# Shaping a minibinder against a CobW-like protein

Target, a cobalamin biosynthesis CobW-like protein from Bacillota: MCEKTKGWEVIILKILILGGFLGSGKTTVLLQLAHYLVEKSQNNKQSRVVIIENEIGQIGIDDKVLRGNGYEVQEIFSGCVCCSLNSDLISGIKDIQKATNPEWVIIEATGVAFPDKIAESLLMNLEIESRIIIIADAQRWKRIRIPLANLIEGQLKDAHLILINKTDLVDEQELTEVEADIYKLNSDAKIARISGIKPVEERILQVIKND

Starting minibinder, 72 residues: DDDEDEEIDRLIFALAQLLQRITNLVQYLMKRFKGDPRAQKIIRILIRLQQILERIIEVVEEEDRERRREAR

The predicted pose of the binder on its target:
């Protein structure tokens, strides 16, 4: 609590970790989530949401569109999002808190990262709990599930929310099988279906915002 | 053609297995050599390789979808 602002609410930083394999639709979900969080922010700070990216430009985020809309993008180089360079991530978040003190930080993990290791590092070094959201690609699941079992299982096991994307590209039987397989890997996560050709439903974005 | 379908499935499977093996190596190095600057250099290179393999798998899958669309 800041004495200069006695009577003002203390803004506690909330951290979201968004994971999923390359091409799963992470960036599209990320942008919709960021816009939603800015729209629903209870304060009018310029940088209410900060997005931390591993490779800006290769993921297709246009930072000109993001600037001035209540959020900004911070790039952290050299795979710090994979938890091999946790000191860079930790330092980056501390700098962000000092500079803009945002309400939200969204970390876009690479498709090969283990989000639970990122979350563990944030908790141990900053005492900030984070939520893990994983985008799973229904269209590709059958081909990669077995050969990438360790990576996929590791990404899903501690997720709080799993969004099954590309549901427009598979039939209902296949989608049911994907859901059942995901449930076996993580029976505690909320699981929701999203489409690659439609906006993410507001009810899903509300779940992310509210806990 | 069924033979091409099986060959592409085997290719995707092999690339995914390679990605998994590199992933296991990265996890091993992070755990065994925590904080070692040489290991961190190697880990960064391996992570870049993982990302390249991830991209290769995506490209193979996209080319396969285009091929099947043209054949049918």
């Amino acid at each position: 609590m800041c004495e200069k602002t006695k009577g003002w609410e203390v803004i506690i930083l909330k951290i979201l970790i968004l994971g999923g394999f390359l091409g799963s639709g992470k960036t599209t979900v990320l942008l919709q989530l960021a816009h939603y969080l800015v729209e629903k922010s209870q304060n009018n700070k310029q940088s209410r949401v900060v997005i931390i990216e591993n490779e800006i430009g290769q993921i297709g985020i246009d930072d000109k569109v993001l600037r001035g809309n209540g959020y900004e993008v911070q790039e952290i180089f050299s795979g710090c999002v994979c938890c091999s360079l946790n000191s860079d991530l930790i330092s980056g978040i501390k700098d962000i808190q000092k500079a803009t003190n945002p309400e939200w930080v969204i970390i876009e993990a690479t498709g090969v990262a283990f989000p639970d290791k990122i979350a563990e590092s944030l908790l141990m070094n900053l005492e900030i709990e984070s939520r893990i959201i994983i985008i799973a690609d229904a269209q590709r699941w059958k081909r990669i599930r077995i050969p990438l079992a360790n990576l996929i299982e590791g990404q899903l096991k501690d997720a709080h929310l799993i969004l099954i994307n590309k549901t427009d590209l598979v039939d209902e039987q296949e989608l049911t099988e994907v859901e059942a397989d995901i449930y076996k890997l993580n029976s505690d996560a909320k699981i929701a279906r999203i489409s690659g050709i439609k906006p993410v439903e507001e009810r899903i974005l509300q779940v992310i915002k509210n806990d | 053609d069924d033979d091409e379908d099986e060959e592409i499935d085997r290719l995707i499977f092999a690339l995914a297995q390679l990605l998994q093996r590199i992933t296991n190596l990265v996890q091993y190095l992070m755990k065994r050599f925590k904080g070692d600057p040489r290991a961190q250099k190697i880990i960064r290179i391996l992570i870049r390789l993982q990302q390249i393999l991830e991209r290769i798998i995506e490209v193979v899958e996209e080319e396969d979808r285009e091929r099947r669309r043209e054949a049918r």

The target site is built largely from loops. It offers nonpolar surface at F21, L22, C82, C83, V112, F114, P147 and L148, backbone hydrogen-bonding groups from A149 to L151, and positive charge at R140 and R143. The binder meets it with two helices.

All structures here are modeled, so every effect on binding is a prediction and not a measurement. Each variant is compared with the reference, the best design so far, which is initially the starting sequence. Mutations always refer to the binder.

## 1. What does Q51N/E61D do?

It is computed to be unfavorable and is not kept. Both helix 2 side chains shorten, and the binder adopts a different pose. Binder Q51 only grazes the target, whereas N51 hydrogen-bonds to target E55. Binder D61 retains the salt bridge to target R140 and adds one to K166, but loses E61's packing against R140. New polar contacts need not mean a better interface.

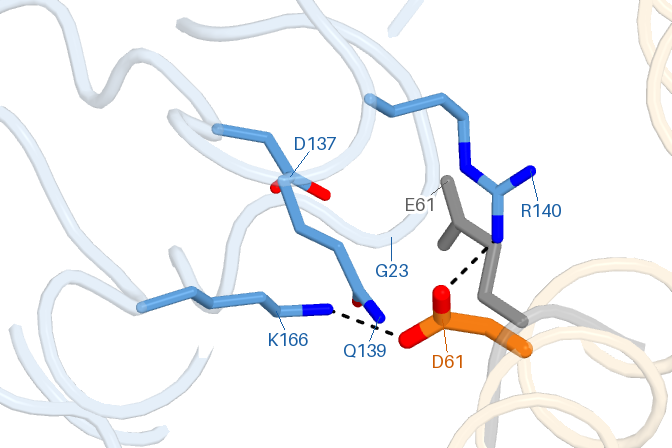
E61D near target R140 and K166, with the old side chain gray, the new one orange and target residues blue. Only one of the repeated predictions is pictured each time, with dashes for its possible hydrogen bonds; the text goes by what most predictions agree on, which may be fewer bonds.

## 2. How does Q27L/Q51N/E58L fare?

It is predicted to be highly damaging, and the reference stands. Binder Q27, on helix 1, lies against target F114 and makes a hydrogen bond to N150 that leucine cannot supply. The other two positions have only marginal contacts. The variant has no reliable pose, and no single mutation can be blamed.

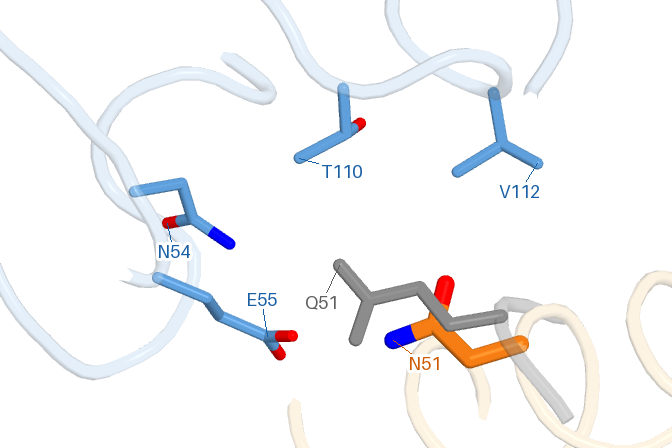
Q51N beside target N54, E55, T110 and V112.

## 3. What is the effect of R65E?

This helix 2 charge reversal is predicted to impair binding and is set aside. Binder R65 rests against target Q139, while E65 forms a salt bridge with target K166. The pose shifts and helix 1 contacts rearrange, with binder I12 leaving target R143. That movement may cost more than the new ion pair returns.

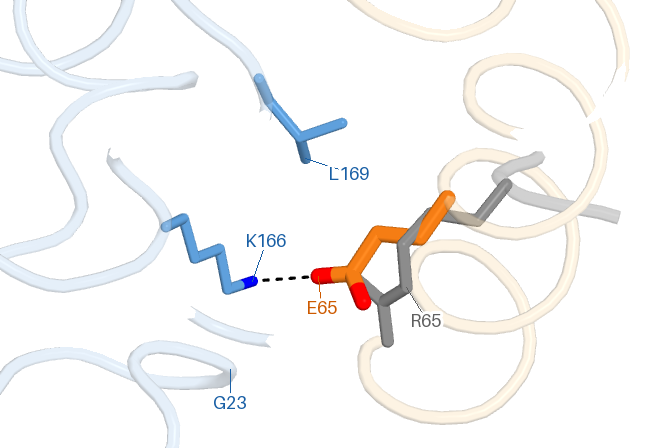
R65E with target G23, K166 and L169.

## 4. What happens with I43F?

It is predicted to be strongly deleterious, so isoleucine stays. Binder I43, on helix 2, only brushes target S84, and the variant cannot be placed with confidence. A rigid ring may fit poorly here, but so slight a contact does not explain the large loss.

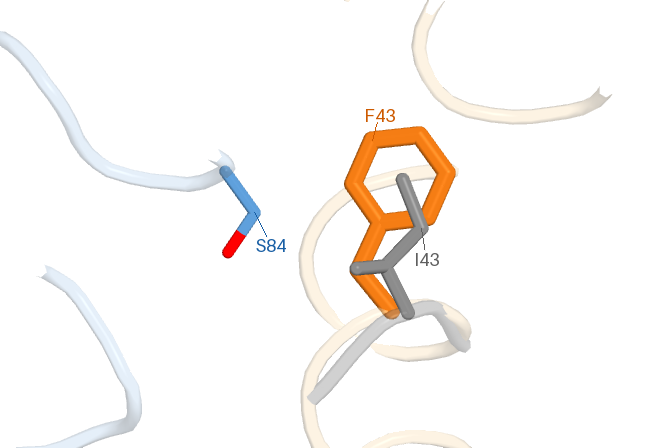
I43F next to target S84.

## 5. How does Q20P compare?

It is computed to be very unfavorable and is dropped. Binder Q20, on helix 1, packs against target L148 and N150 and hydrogen-bonds to the backbone of A149, N150 and L151. Proline cannot reproduce those bonds and tends to disrupt helices. Either effect could explain why no dependable pose emerges.

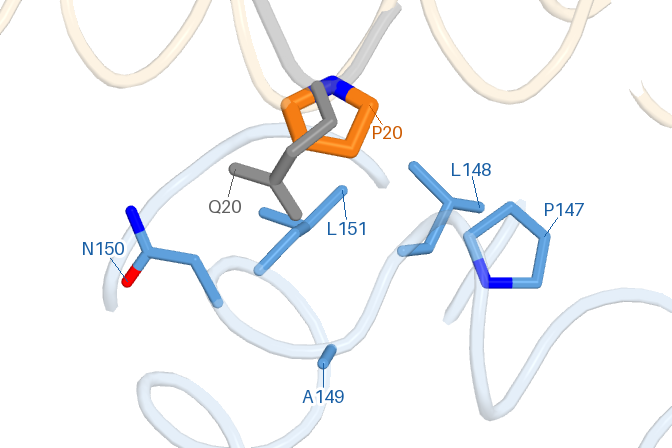
Q20P beside target residues P147 to L151.

## 6. What comes of I8K/D64T?

The pair is predicted to be damaging and is not retained. Binder I8, on helix 1, skims target R143, while binder D64, on helix 2, forms a salt bridge with it. Adding a positive charge and removing a negative one probably suits that arginine less well, although the variant's placement is uncertain.

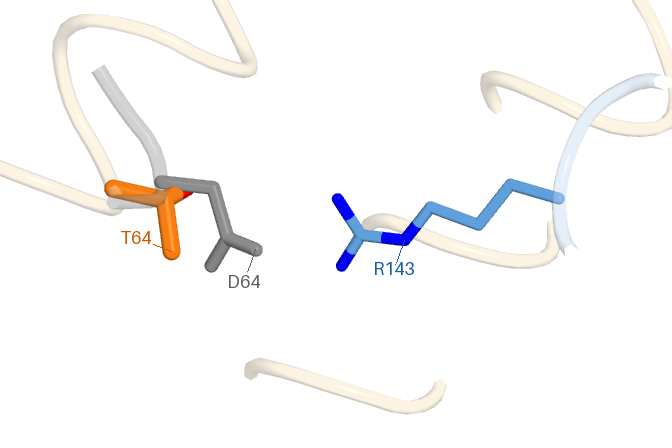
D64T near target R143.

## 7. What does Q20E/R44Q/I52R do?

It is predicted to impair binding severely, leaving the reference unchanged. Glutamate at binder position 20 lacks the amide that can donate hydrogen bonds to backbone carbonyls. On helix 2, binder R44 lies against target L85, while binder I52 has no consistent target partner. Losing the amide is a plausible cause, but three mutations and no trustworthy pose leave that open.

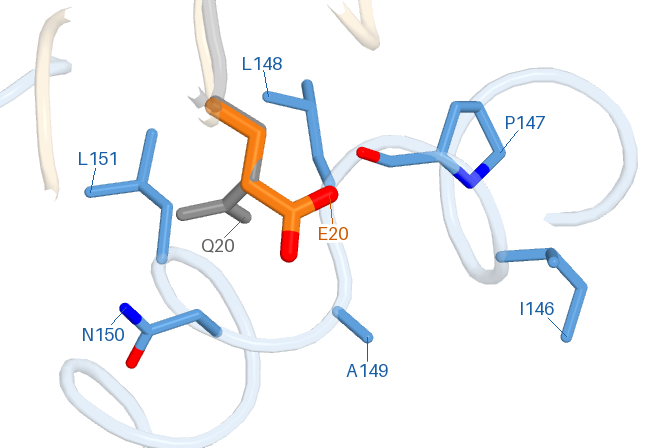
Q20E beside target residues I146 to L151.

## 8. How does F13L/E58D fare?

It is predicted to be highly deleterious and is discarded. Binder F13, on helix 1, packs against target P147, and aromatic rings often pair well with proline. Binder E58 lightly touches target L22, G23 and R140. Either smaller replacement might fall short of its partners, though no settled pose is available to show it.

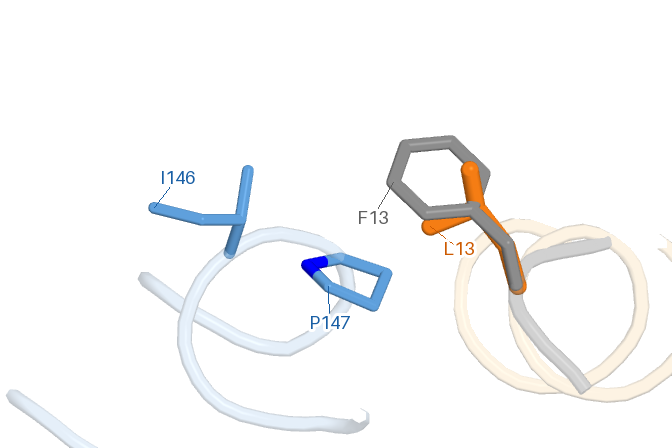
F13L with target I146 and P147.

## 9. What is the effect of T23L/M30Y/Q40L?

The combination is computed to be strongly unfavorable and goes no further. In the reference, binder T23 meets target F114 and L151, binder M30 covers target C82 to S84, and binder Q40 skirts target S84 and L85. Extra bulk at the two helix 1 positions may crowd the interface, but the new arrangement is unresolved.

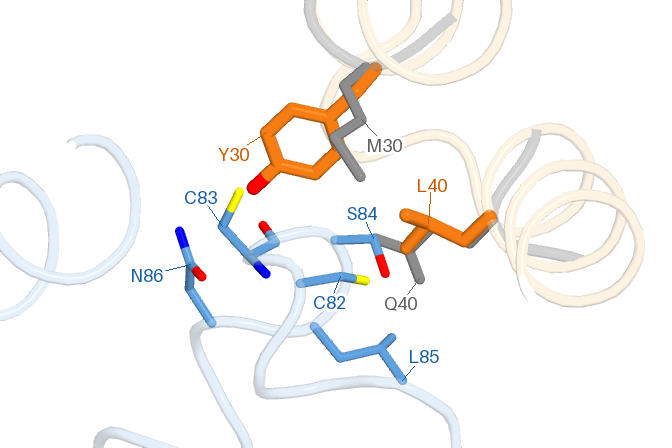
M30Y and Q40L near target residues C82 to N86.

## 10. What happens with I12E/L19A/E61R?

It is predicted to be severely damaging, yields no convincing pose and is rejected. I12E replaces a nonpolar contact with target R143, and L19A trims a side chain that reaches target F21 and L148. E61R turns a salt-bridge partner of target R140 into a like charge. Any of these could contribute.

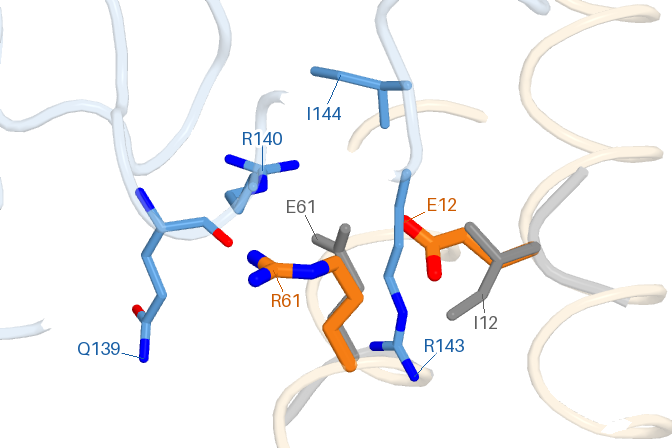
E61R and I12E with target Q139, R140, R143 and I144.

## 11. How does I12R compare?

It is predicted to impair binding greatly, so I12 remains. This binder residue lies against target R143, and the arginine variant has no reliable placement. Variants with either charge here fare poorly, suggesting a preference for a nonpolar side chain, although only arginine is tested alone.

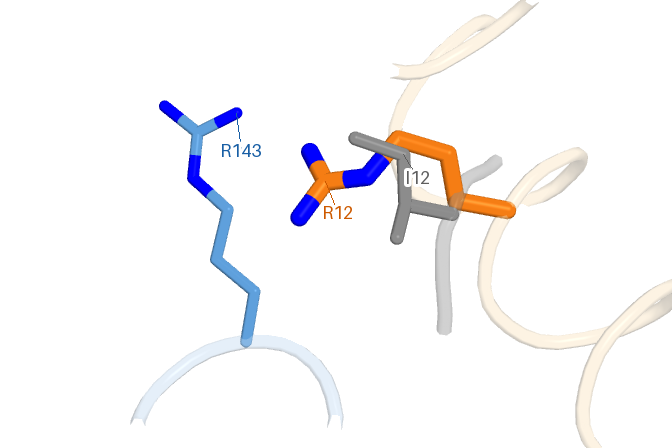
I12R beside target R143.

## 12. What comes of Q40N/Q50M?

This helix 2 pair is predicted to be advantageous and becomes the reference. Binder N40 has no steady target contact, where Q40 had only faint ones. Binder M50 packs against target V112 as Q50 did, and its nonpolar chain probably suits valine better, though neither mutation is isolated.

Elsewhere, binder V26 and E54 gain contacts with target F114 and V112, respectively. Binder Q27 loses its hydrogen bond to target N150, and binder M30 leaves target C82 and S84.

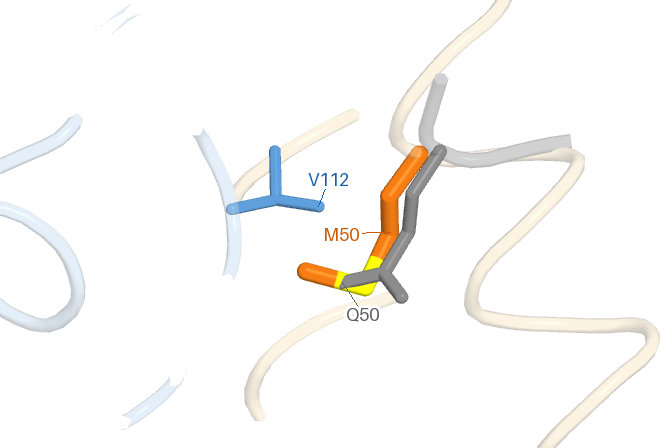
Q50M next to target V112.

## 13. What does Q20H do?

It is computed to be very unfavorable, and the reference keeps Q20. Histidine can form hydrogen bonds, but its ring probably cannot match glutamine's geometry at the target's A149 to L151 backbone. As with the proline and glutamate variants, no credible pose results.

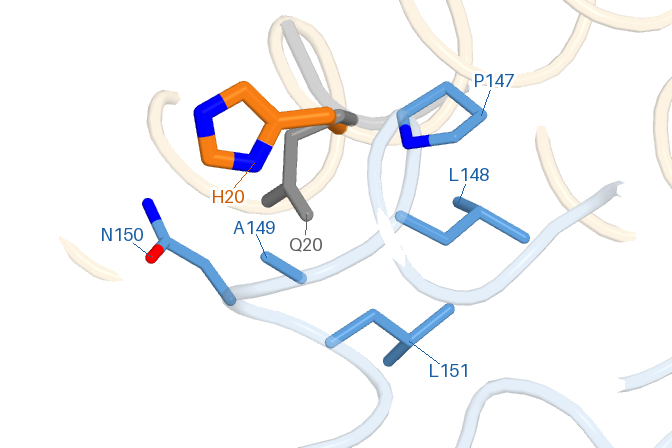
Q20H beside target residues P147 to L151.

## 14. What happens with I47F?

It is predicted to improve binding and joins Q40N/Q50M in the reference. On helix 2, binder I47 contacts target C82, whereas the phenylalanine spans target C80, C82, C83, V112 and F114. The ring appears to fill nonpolar space that isoleucine leaves open, unlike the same substitution at binder position 43. Binder Q27 also regains its hydrogen bond to target N150, and binder Q51 meets target I56.

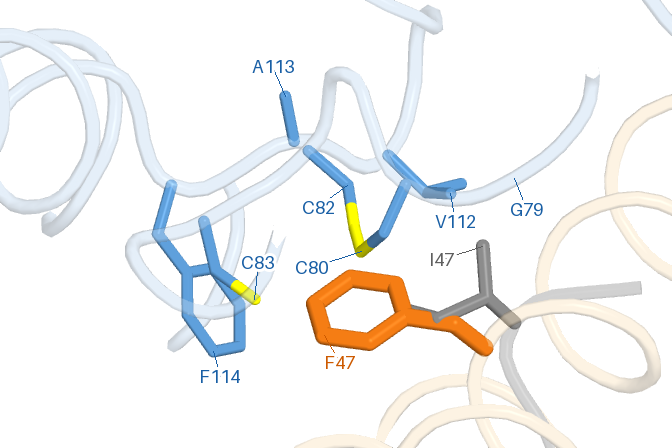
I47F among target C80, C82, C83, V112 and F114.

## 15. How does E58Y/E61F/R65E fare?

It is predicted to be beneficial, and all three helix 2 mutations are carried forward. Binder Y58 keeps E58's contact with target L22 and adds G23. Binder F61 gives up a salt bridge to target R140 but packs across R140, R143 and I144. Binder E65 replaces an arginine that by now has no steady contact, and both it and binder E62 form salt bridges with target R140.

R65E alone is computed to be unfavorable in variant 3, so its effect may depend on its neighbors. The individual contributions cannot be separated here.

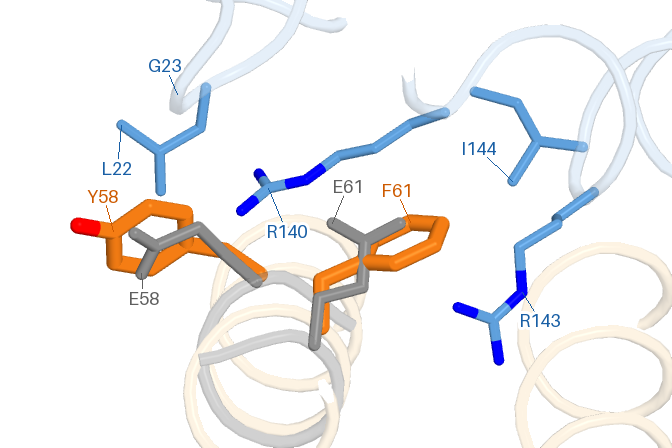
E61F and E58Y with target L22, G23, R140, R143 and I144.

## What this target wants

The best design carries Q40N/I47F/Q50M/E58Y/E61F/R65E and is predicted to bind far better than the start.

Its sequence: DDDEDEEIDRLIFALAQLLQRITNLVQYLMKRFKGDPRANKIIRILFRLMQILERIIYVVFEEDEERRREAR

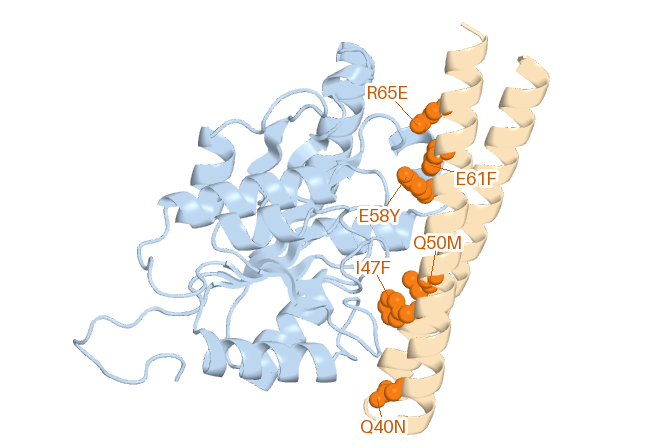
The final complex, with the target pale blue, the binder pale orange and side chains that differ from the start as orange spheres.

On binder helix 1, the predictions favor keeping Q20, whose amide engages the target backbone. Around it, binder F13 covers target P147, while binder L19, T23, V26 and M30 supply mostly nonpolar packing across target F21, F114, L148 and L151.

On helix 2, they favor an aromatic ring at position 47, facing target C82, C83, V112 and F114. Methionine at 50 and aromatics at 58 and 61 are supported as parts of combinations. Acidic binder residues complete the modeled interface: E54 bonds to the backbone of target L22, E62 and E65 pair with target R140, and D9 and D64 pair with target R143.

The predictions argue against replacing binder Q20, or placing arginine at 12 or phenylalanine at 43. Less directly, they discourage shrinking binder F13 or L19, enlarging T23 or M30, and adding positive charge near the target's arginines.